The target is acyl carrier protein.

Target sequence: MTEQETIYQEVCELLATLFELDPQEITPEARLYEDLDLDSIDAVDMIVHLQKKTGTKIKPETFKSVRTVQDVVDAVAQLLRDE

Starting minibinder sequence: SNREEYRRAKREIMLKLKEAKRNGESEEVIESLILELAIILAAGANGHFDVEYAAKYVSPEEVSKIARIIKDNLDFLIDLIDQ

This is the structural model for those sequences.
């Protein structure tokens, strides 16, 4: 598995665990709020756990434009490269 | 449902944190709210969304790590829920 695919799988596992989502609903194009029915408090939950898992400090500008699962994956990948 | 209670509890604590910061509440008050939130988030990450019994499903170590992340990023997390 590539690094990108590994990050994608970990993000999917986190989303399914935290929000009890069907893994089949989680696709790269799925929109966090519109398709997965998450709210901004759920985003706080997700961000806290992503920071714990990656050991990196989350930057506000990184997450202001996140809309889809792929956007989360891209943000995590960038945070890991900036270390 | 437990899931609805879980989401509501997170929202209520985050709003209390926002209000406490706005009002200049003591560090002790803010840290107590952070701990309460960390317990709930840790339980959810372990697949347990029963808010009343969240403390039964978490280790002190995991709670402490999540509480530190919340504390270190509190202003960013508060701003996120306003969006």
């Amino acid at each position: 598995m590539t690094e990108q695919e590994t990050i994608y799988q970990e993000v999917c596992e986190l989303l399914a665990t935290l929000f009890e989502l069907d893994p089949q609903e989680i696709t790269p194009e799925a929109r966090l709020y519109e398709d997965l029915d998450l709210d901004s408090i759920d985003a706080v939950d997700m961000i806290v756990h992503l920071q714990k898992k990656t050991g990196t400090k989350i930057k506000p500008e990184t997450f202001k434009s996140v809309r889809t699962v792929q956007d989360v994956v891209d943000a995590v990948a960038q945070l890991l490269r900036d270390e | 449902s437990n899931r609805e209670e879980y989401r509501r509890a997170k929202r209520e604590i985050m709003l209390k944190l926002k209000e406490a910061k706005r009002n200049g509440e003591s560090e002790e008050v803010i840290e107590s709210l952070i701990l309460e939130l960390a317990i709930i988030l840790a339980a959810g990450a372990n697949g347990h969304f029963d808010v009343e019994y969240a403390a039964k499903y978490v280790s002190p170590e995991e709670v402490s790590k999540i509480a530190r992340i919340i504390k270190d990023n509190l202003d960013f997390l508060i701003d996120l829920i306003d969006q």

Nothing here rests on measurement: all structures and binding effects are predicted.

## Mutant 1: L41M

Binder L41, in helix 2, rests against target D45 and V48. After the swap to methionine, predicted binding improves, and this mutant becomes the running best. M41 keeps these partners and adds a backbone hydrogen bond to target H49, while binder I66 and I70 reach target H49 and V48, respectively. Methionine is unbranched and flexible, which may let the surrounding helices settle more closely against the target.

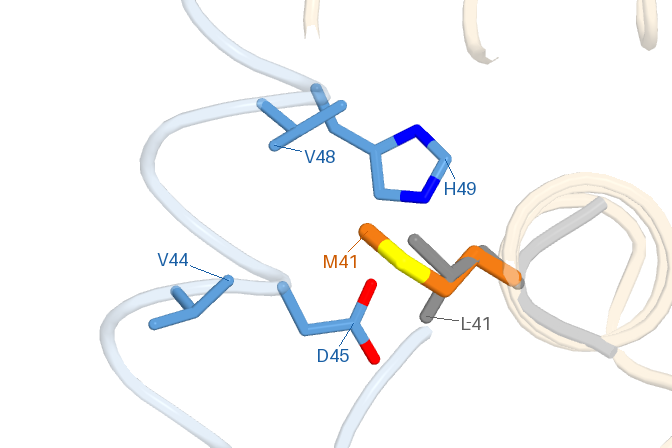
L41M, with the old side chain in gray, the new one in orange, and target V44, D45, V48 and H49 in blue. These views use one predicted model apiece and draw its polar contacts as dashes; the text follows the consensus of the predictions, so the two can differ.

## Mutant 2: F49G+I70Y

Binder F49, in a loop, touches target L18 and E20, and binder I70, in helix 3, touches target V48. F49G+I70Y is predicted to make a far poorer binder than the running best. Y70 reaches target V44 as well as V48, but G49 has no lasting contact. Losing the aromatic ring and loosening the loop could explain the drop, although the bulky tyrosine may share the blame.

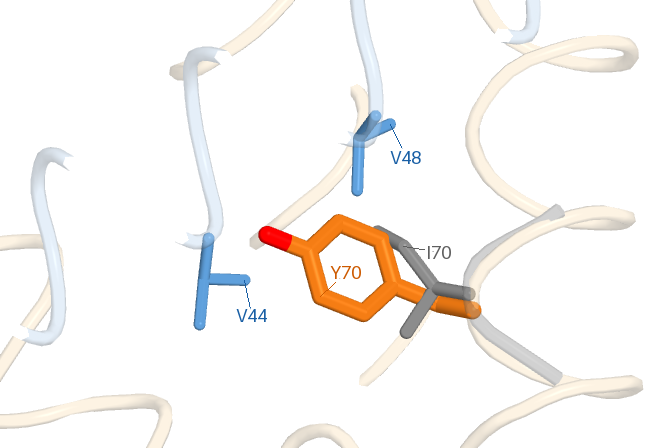
I70Y beside target V44 and V48.

## Mutant 3: K65E

Binder K65, in helix 3, only grazes target K52. Computationally, the binder carrying K65E binds comparably to the running best, and the swap is not kept. E65 lies against target K52 but forms no salt bridge. Opposite charges on an exposed surface often gain little from proximity, because water already solvates them well.

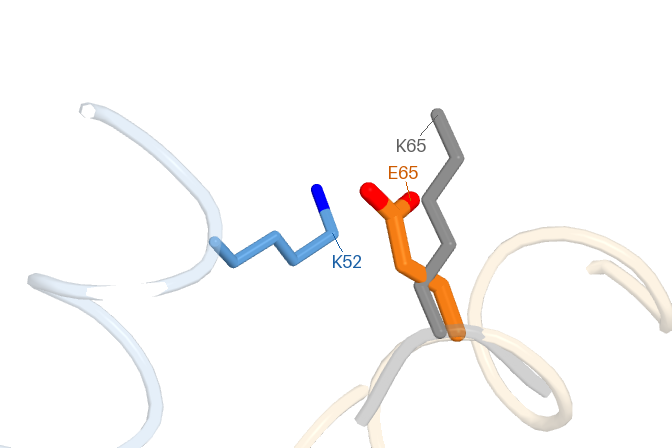
K65E beside target K52.

## Mutant 4: F49W+F76Y

Binder F49 meets target L18 and E20, while binder F76, in helix 3, covers target I47, I58 and P60. After F49W+F76Y, predicted binding is reduced. W49 hydrogen-bonds to the backbone of target L18 and Y76 to that of target P60, but the nonpolar contacts with target L18 and I47 disappear. The new bonds probably fail to repay that loss, though the swaps cannot be judged separately.

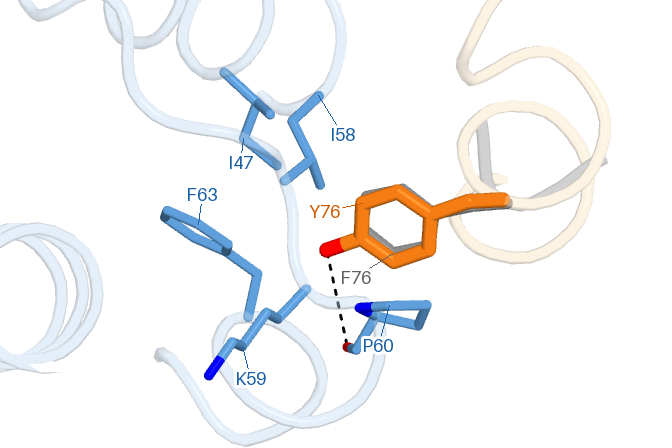
F76Y among target I47, I58, K59, P60 and F63.

## Mutant 5: Y6F+I69W

Binder Y6, in helix 1, hydrogen-bonds to target D45, and binder I69, in helix 3, sits among target V48, Q51 and K52. With Y6F+I69W, the binder is expected to be poorer than the running best.

F6 lacks the hydroxyl and loses its hold. W69 spreads from target V44 to P60, hydrogen-bonding to target Q51 and the backbone of I58. The binder shifts, however, and its K10 loses a salt bridge to target D42. A large side chain may win local contacts at the expense of distant ones.

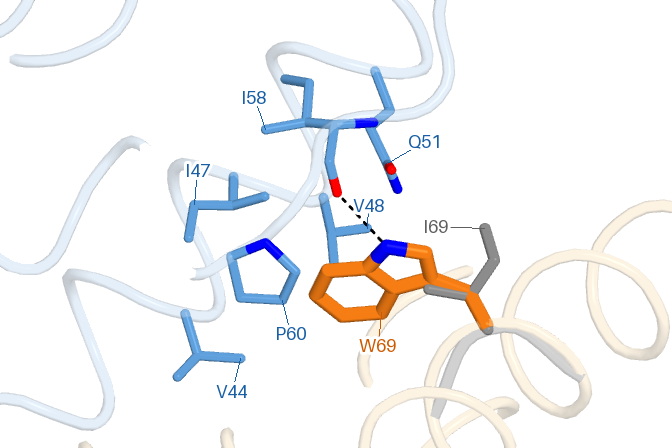
I69W near target V44, I47, V48, Q51, I58 and P60, with the old binder laid onto the new pose.

## Mutant 6: I69H+N73Y

Binder I69 touches target V48, Q51 and K52. One turn along, binder N73 hydrogen-bonds to target Q51 and touches target I58. Computationally, the binder carrying I69H+N73Y binds much less favorably than the running best. H69 no longer reaches target V48, and Y73 leans on target Q51 and K57 without the hydrogen bond. Either loss could contribute.

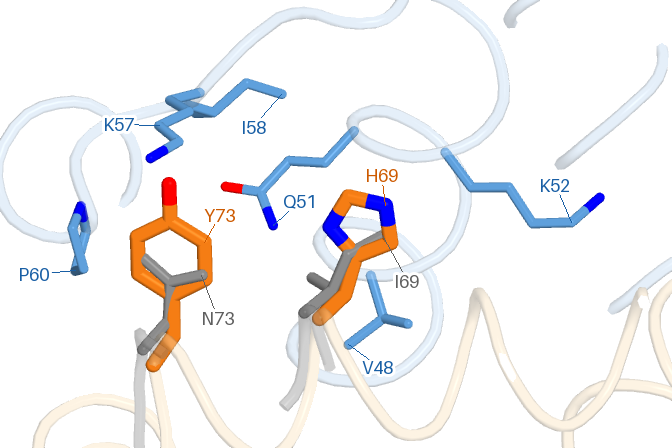
I69H+N73Y facing target V48, Q51, K52, K57, I58 and P60.

## Mutant 7: M41K

M41K puts a positive charge where the binder's methionine lies against target D45 and V48. Predicted binding is about unchanged, and methionine stays. The binder, however, docks differently, with K41 touching target I41 and forming salt bridges to target D39 and D42. The lysine seems drawn to this acidic patch, so the result does not show that the original site tolerates a charge.

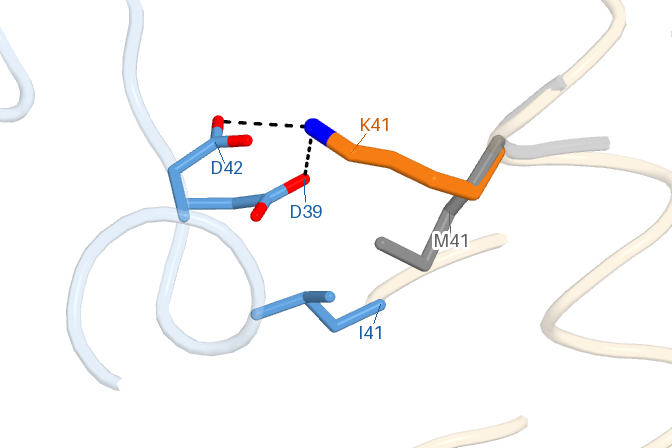
M41K near target D39, I41 and D42, with the old binder laid onto the new pose.

## Mutant 8: M41A

M41A trims the binder side chain that spans target D45 and V48 to a methyl group. The mutant is predicted to be a much poorer binder than the running best. A41 keeps the backbone hydrogen bond to target H49 but reaches neither D45 nor V48, and binder K10 loses its salt bridge to target D42. This lone swap suggests that the space needs filling and that the backbone bond is not enough.

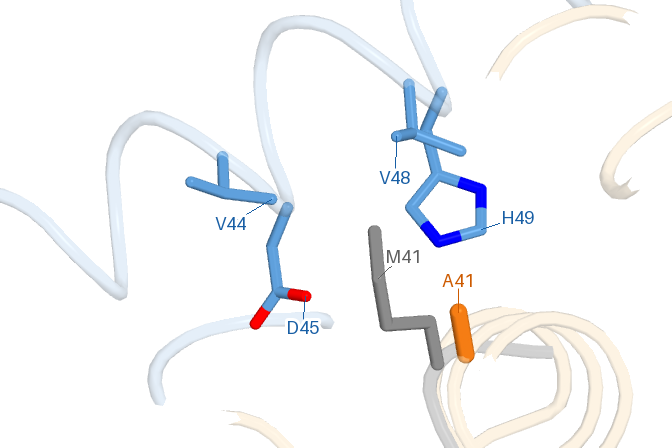
M41A opposite target V44, D45, V48 and H49.

## Mutant 9: R3A+A45S

Binder R3, in helix 1, lies along target F19 and hydrogen-bonds to its backbone, while binder A45, in helix 2, touches target H49. In the calculation, R3A+A45S binds less favorably than the running best. A3 contacts target E20 instead, S45 hydrogen-bonds to the backbone of target T17, and binder F49 parts from target L18 and E20. Thinner nonpolar contact around target L18 and F19 is a plausible cause.

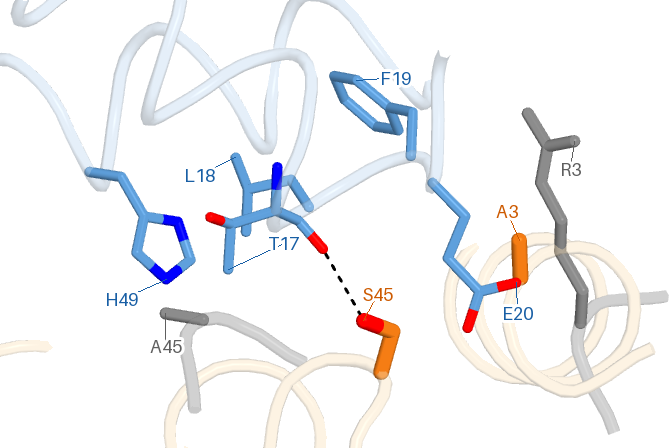
R3A+A45S with target T17, L18, F19, E20 and H49.

## Mutant 10: R7V+I81S

Binder R7, in helix 1, forms salt bridges with target D39 and D42 and hydrogen-bonds to the backbone of target D37. Binder I81, in helix 3, touches target S40 and I41. After R7V+I81S, modelled binding is essentially unchanged, and neither swap is kept. V7 has no stable partner, while S81 makes a backbone hydrogen bond to target S40. The contacts do not explain why losing the arginine's network costs so little.

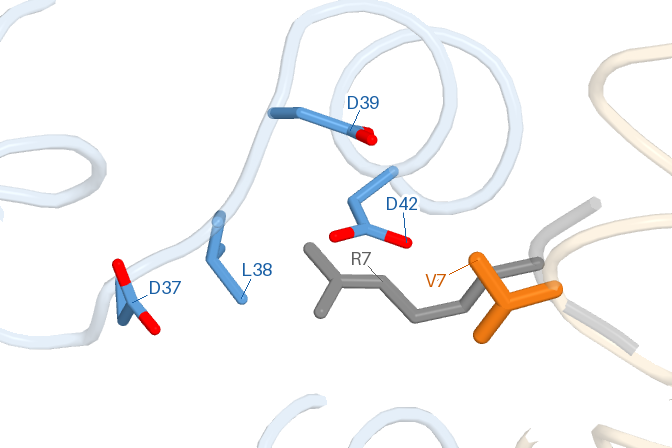
R7V beside target D37, L38, D39 and D42.

## Mutant 11: L80M

Binder L80, late in helix 3, touches target V44. With L80M, the binder is predicted to be on par with the running best, so leucine stays. M80 reaches target A43 and I47 as well as V44. The wider contact may be offset by the cost of ordering a more flexible side chain.

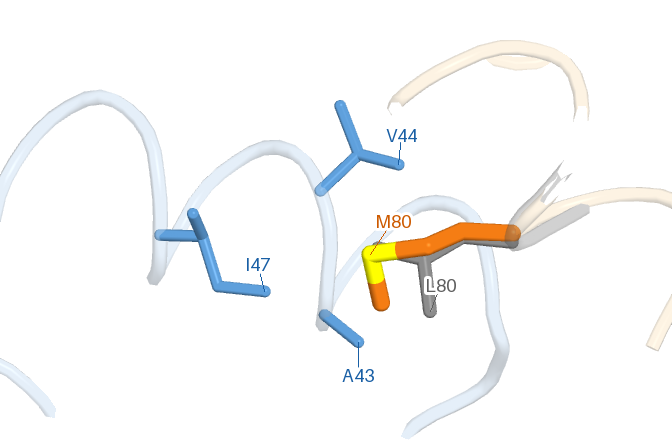
L80M against target A43, V44 and I47.

## Mutant 12: L77Y+L80I

In helix 3, binder L77 rests on target V44 and V48, and binder L80 on target V44. Computationally, the binder carrying L77Y+L80I binds more favorably than the running best and replaces it, retaining M41.

Y77 keeps the leucine's partners, adds target I47 and hydrogen-bonds to target Q51. Binder I80 and F76 now both reach target F63. Tyrosine plausibly suits a hydrophobic patch with a polar rim, offering a ring to one and a hydroxyl to the other, but the gain can only be credited to the pair.

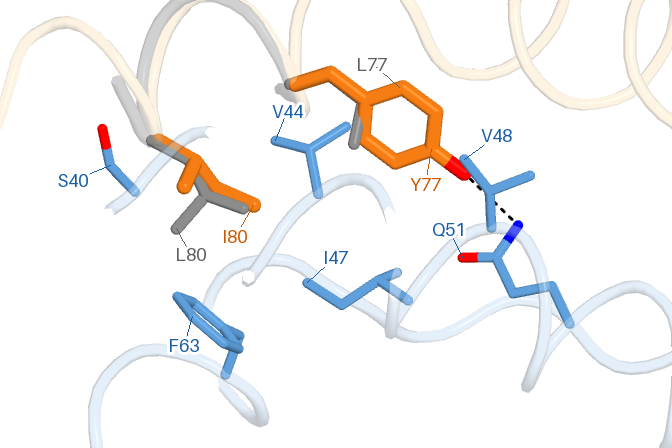
L77Y+L80I facing target S40, V44, I47, V48, Q51 and F63.

## Mutant 13: M41H

In the new running best, binder M41 still lies across target D45 and V48. After M41H, predicted binding is sharply reduced. H41 keeps these neighbors and even hydrogen-bonds to D45, but the salt bridges from binder R7 to target D39 and from binder K10 to target D42 are lost. The rigid, polar ring may fit less readily than methionine and disturb the seating of helix 1.

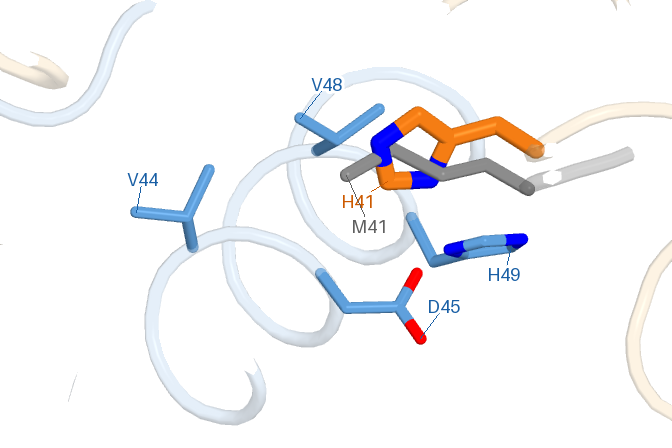
M41H opposite target V44, D45, V48 and H49.

## Mutant 14: R7Y+K10I

In helix 1, binder R7 pairs with target D39 and D42, while binder K10 pairs with target D42 and D45 and touches target I41. R7Y+K10I is expected to give a poorer binder than the running best. Y7 turns toward target L18 and F19, and I10 only brushes target I41 and D45, so these salt bridges vanish. Since mutant 10 tolerates the loss of R7, the likelier cause is losing K10 or both charges together, though no mutant changes K10 alone.

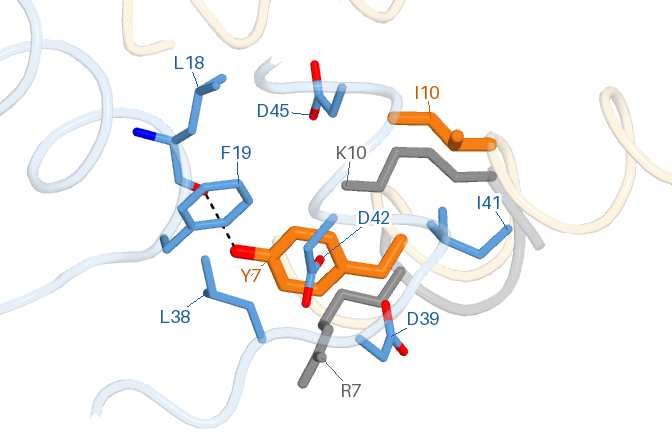
R7Y+K10I with target L18, F19, D39, I41, D42 and D45.

## Mutant 15: M14I+I69S

Binder M14, in helix 1, touches target I41, and binder I69 contacts target V48, Q51 and K52. As modelled, M14I+I69S binds far less favorably than the running best. I14 still touches target I41, whereas S69 hydrogen-bonds to target Q51 and gives up V48 and K52. The small, polar serine probably leaves nonpolar surface uncovered, although an effect of M14I cannot be excluded.

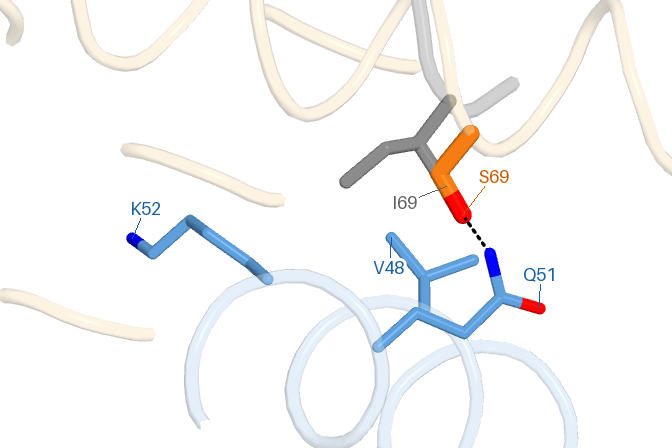
I69S beside target V48, Q51 and K52.

## Mutant 16: I81F

Binder I81, near the chain's end, sits against target S40 and I41. After I81F, predicted binding is about the same, and the running best stands. F81 keeps contact with target I41 and makes a backbone hydrogen bond to target S40. Serine is also tolerated here in mutant 10, which suggests that this position is undemanding.

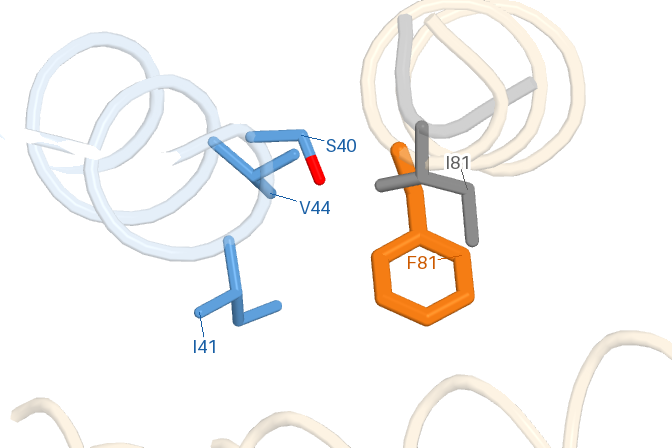
I81F near target S40, I41 and V44.

## The final design

The best design overall is mutant 12, which carries L41M+L77Y+L80I and is predicted to bind far better than the starting minibinder, with a confidently modelled interface.

Final sequence: SNREEYRRAKREIMLKLKEAKRNGESEEVIESLILELAIIMAAGANGHFDVEYAAKYVSPEEVSKIARIIKDNLDFYIDIIDQ

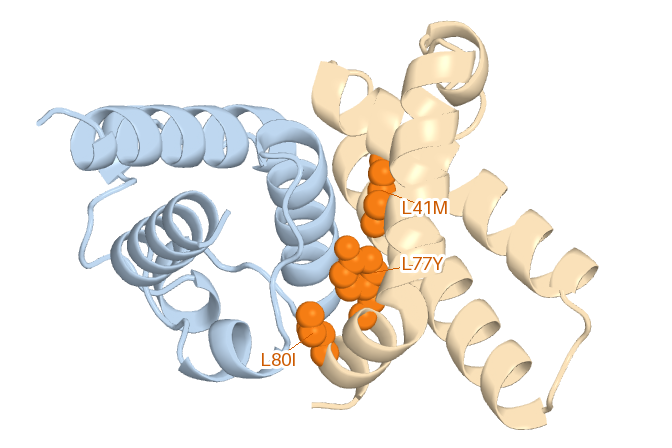
The final complex, with the target in pale blue, the binder in pale orange and the side chains that differ from the start as orange spheres.

## What this target wants from a binder

The predictions favor nonpolar cover over target V44, I47, V48, P60 and F63. At binder position 41, flexible methionine does best, ahead of leucine, while alanine and histidine fare badly and lysine changes the docking. Helix 3 supplies the rest through aliphatic I69, aromatic F76 and the pair Y77 and I80, with the tyrosine also hydrogen-bonding to target Q51. Every mutant that replaces binder I69 is predicted to bind worse, though each carries a second swap.

Around this core, the predictions favor positive charge on helix 1 facing target D39, D42 and D45, with binder K10 apparently more important than R7. They also favor keeping binder R3 and F49 against target L18, F19 and E20, again on the evidence of paired swaps. Binder positions 65 and 81 appear tolerant.

The changes to avoid, by these predictions, are shrinking core side chains, adding bulk that displaces the binder, removing the charges at binder positions 7 and 10 together, and trading a snug nonpolar contact for a hydrogen bond.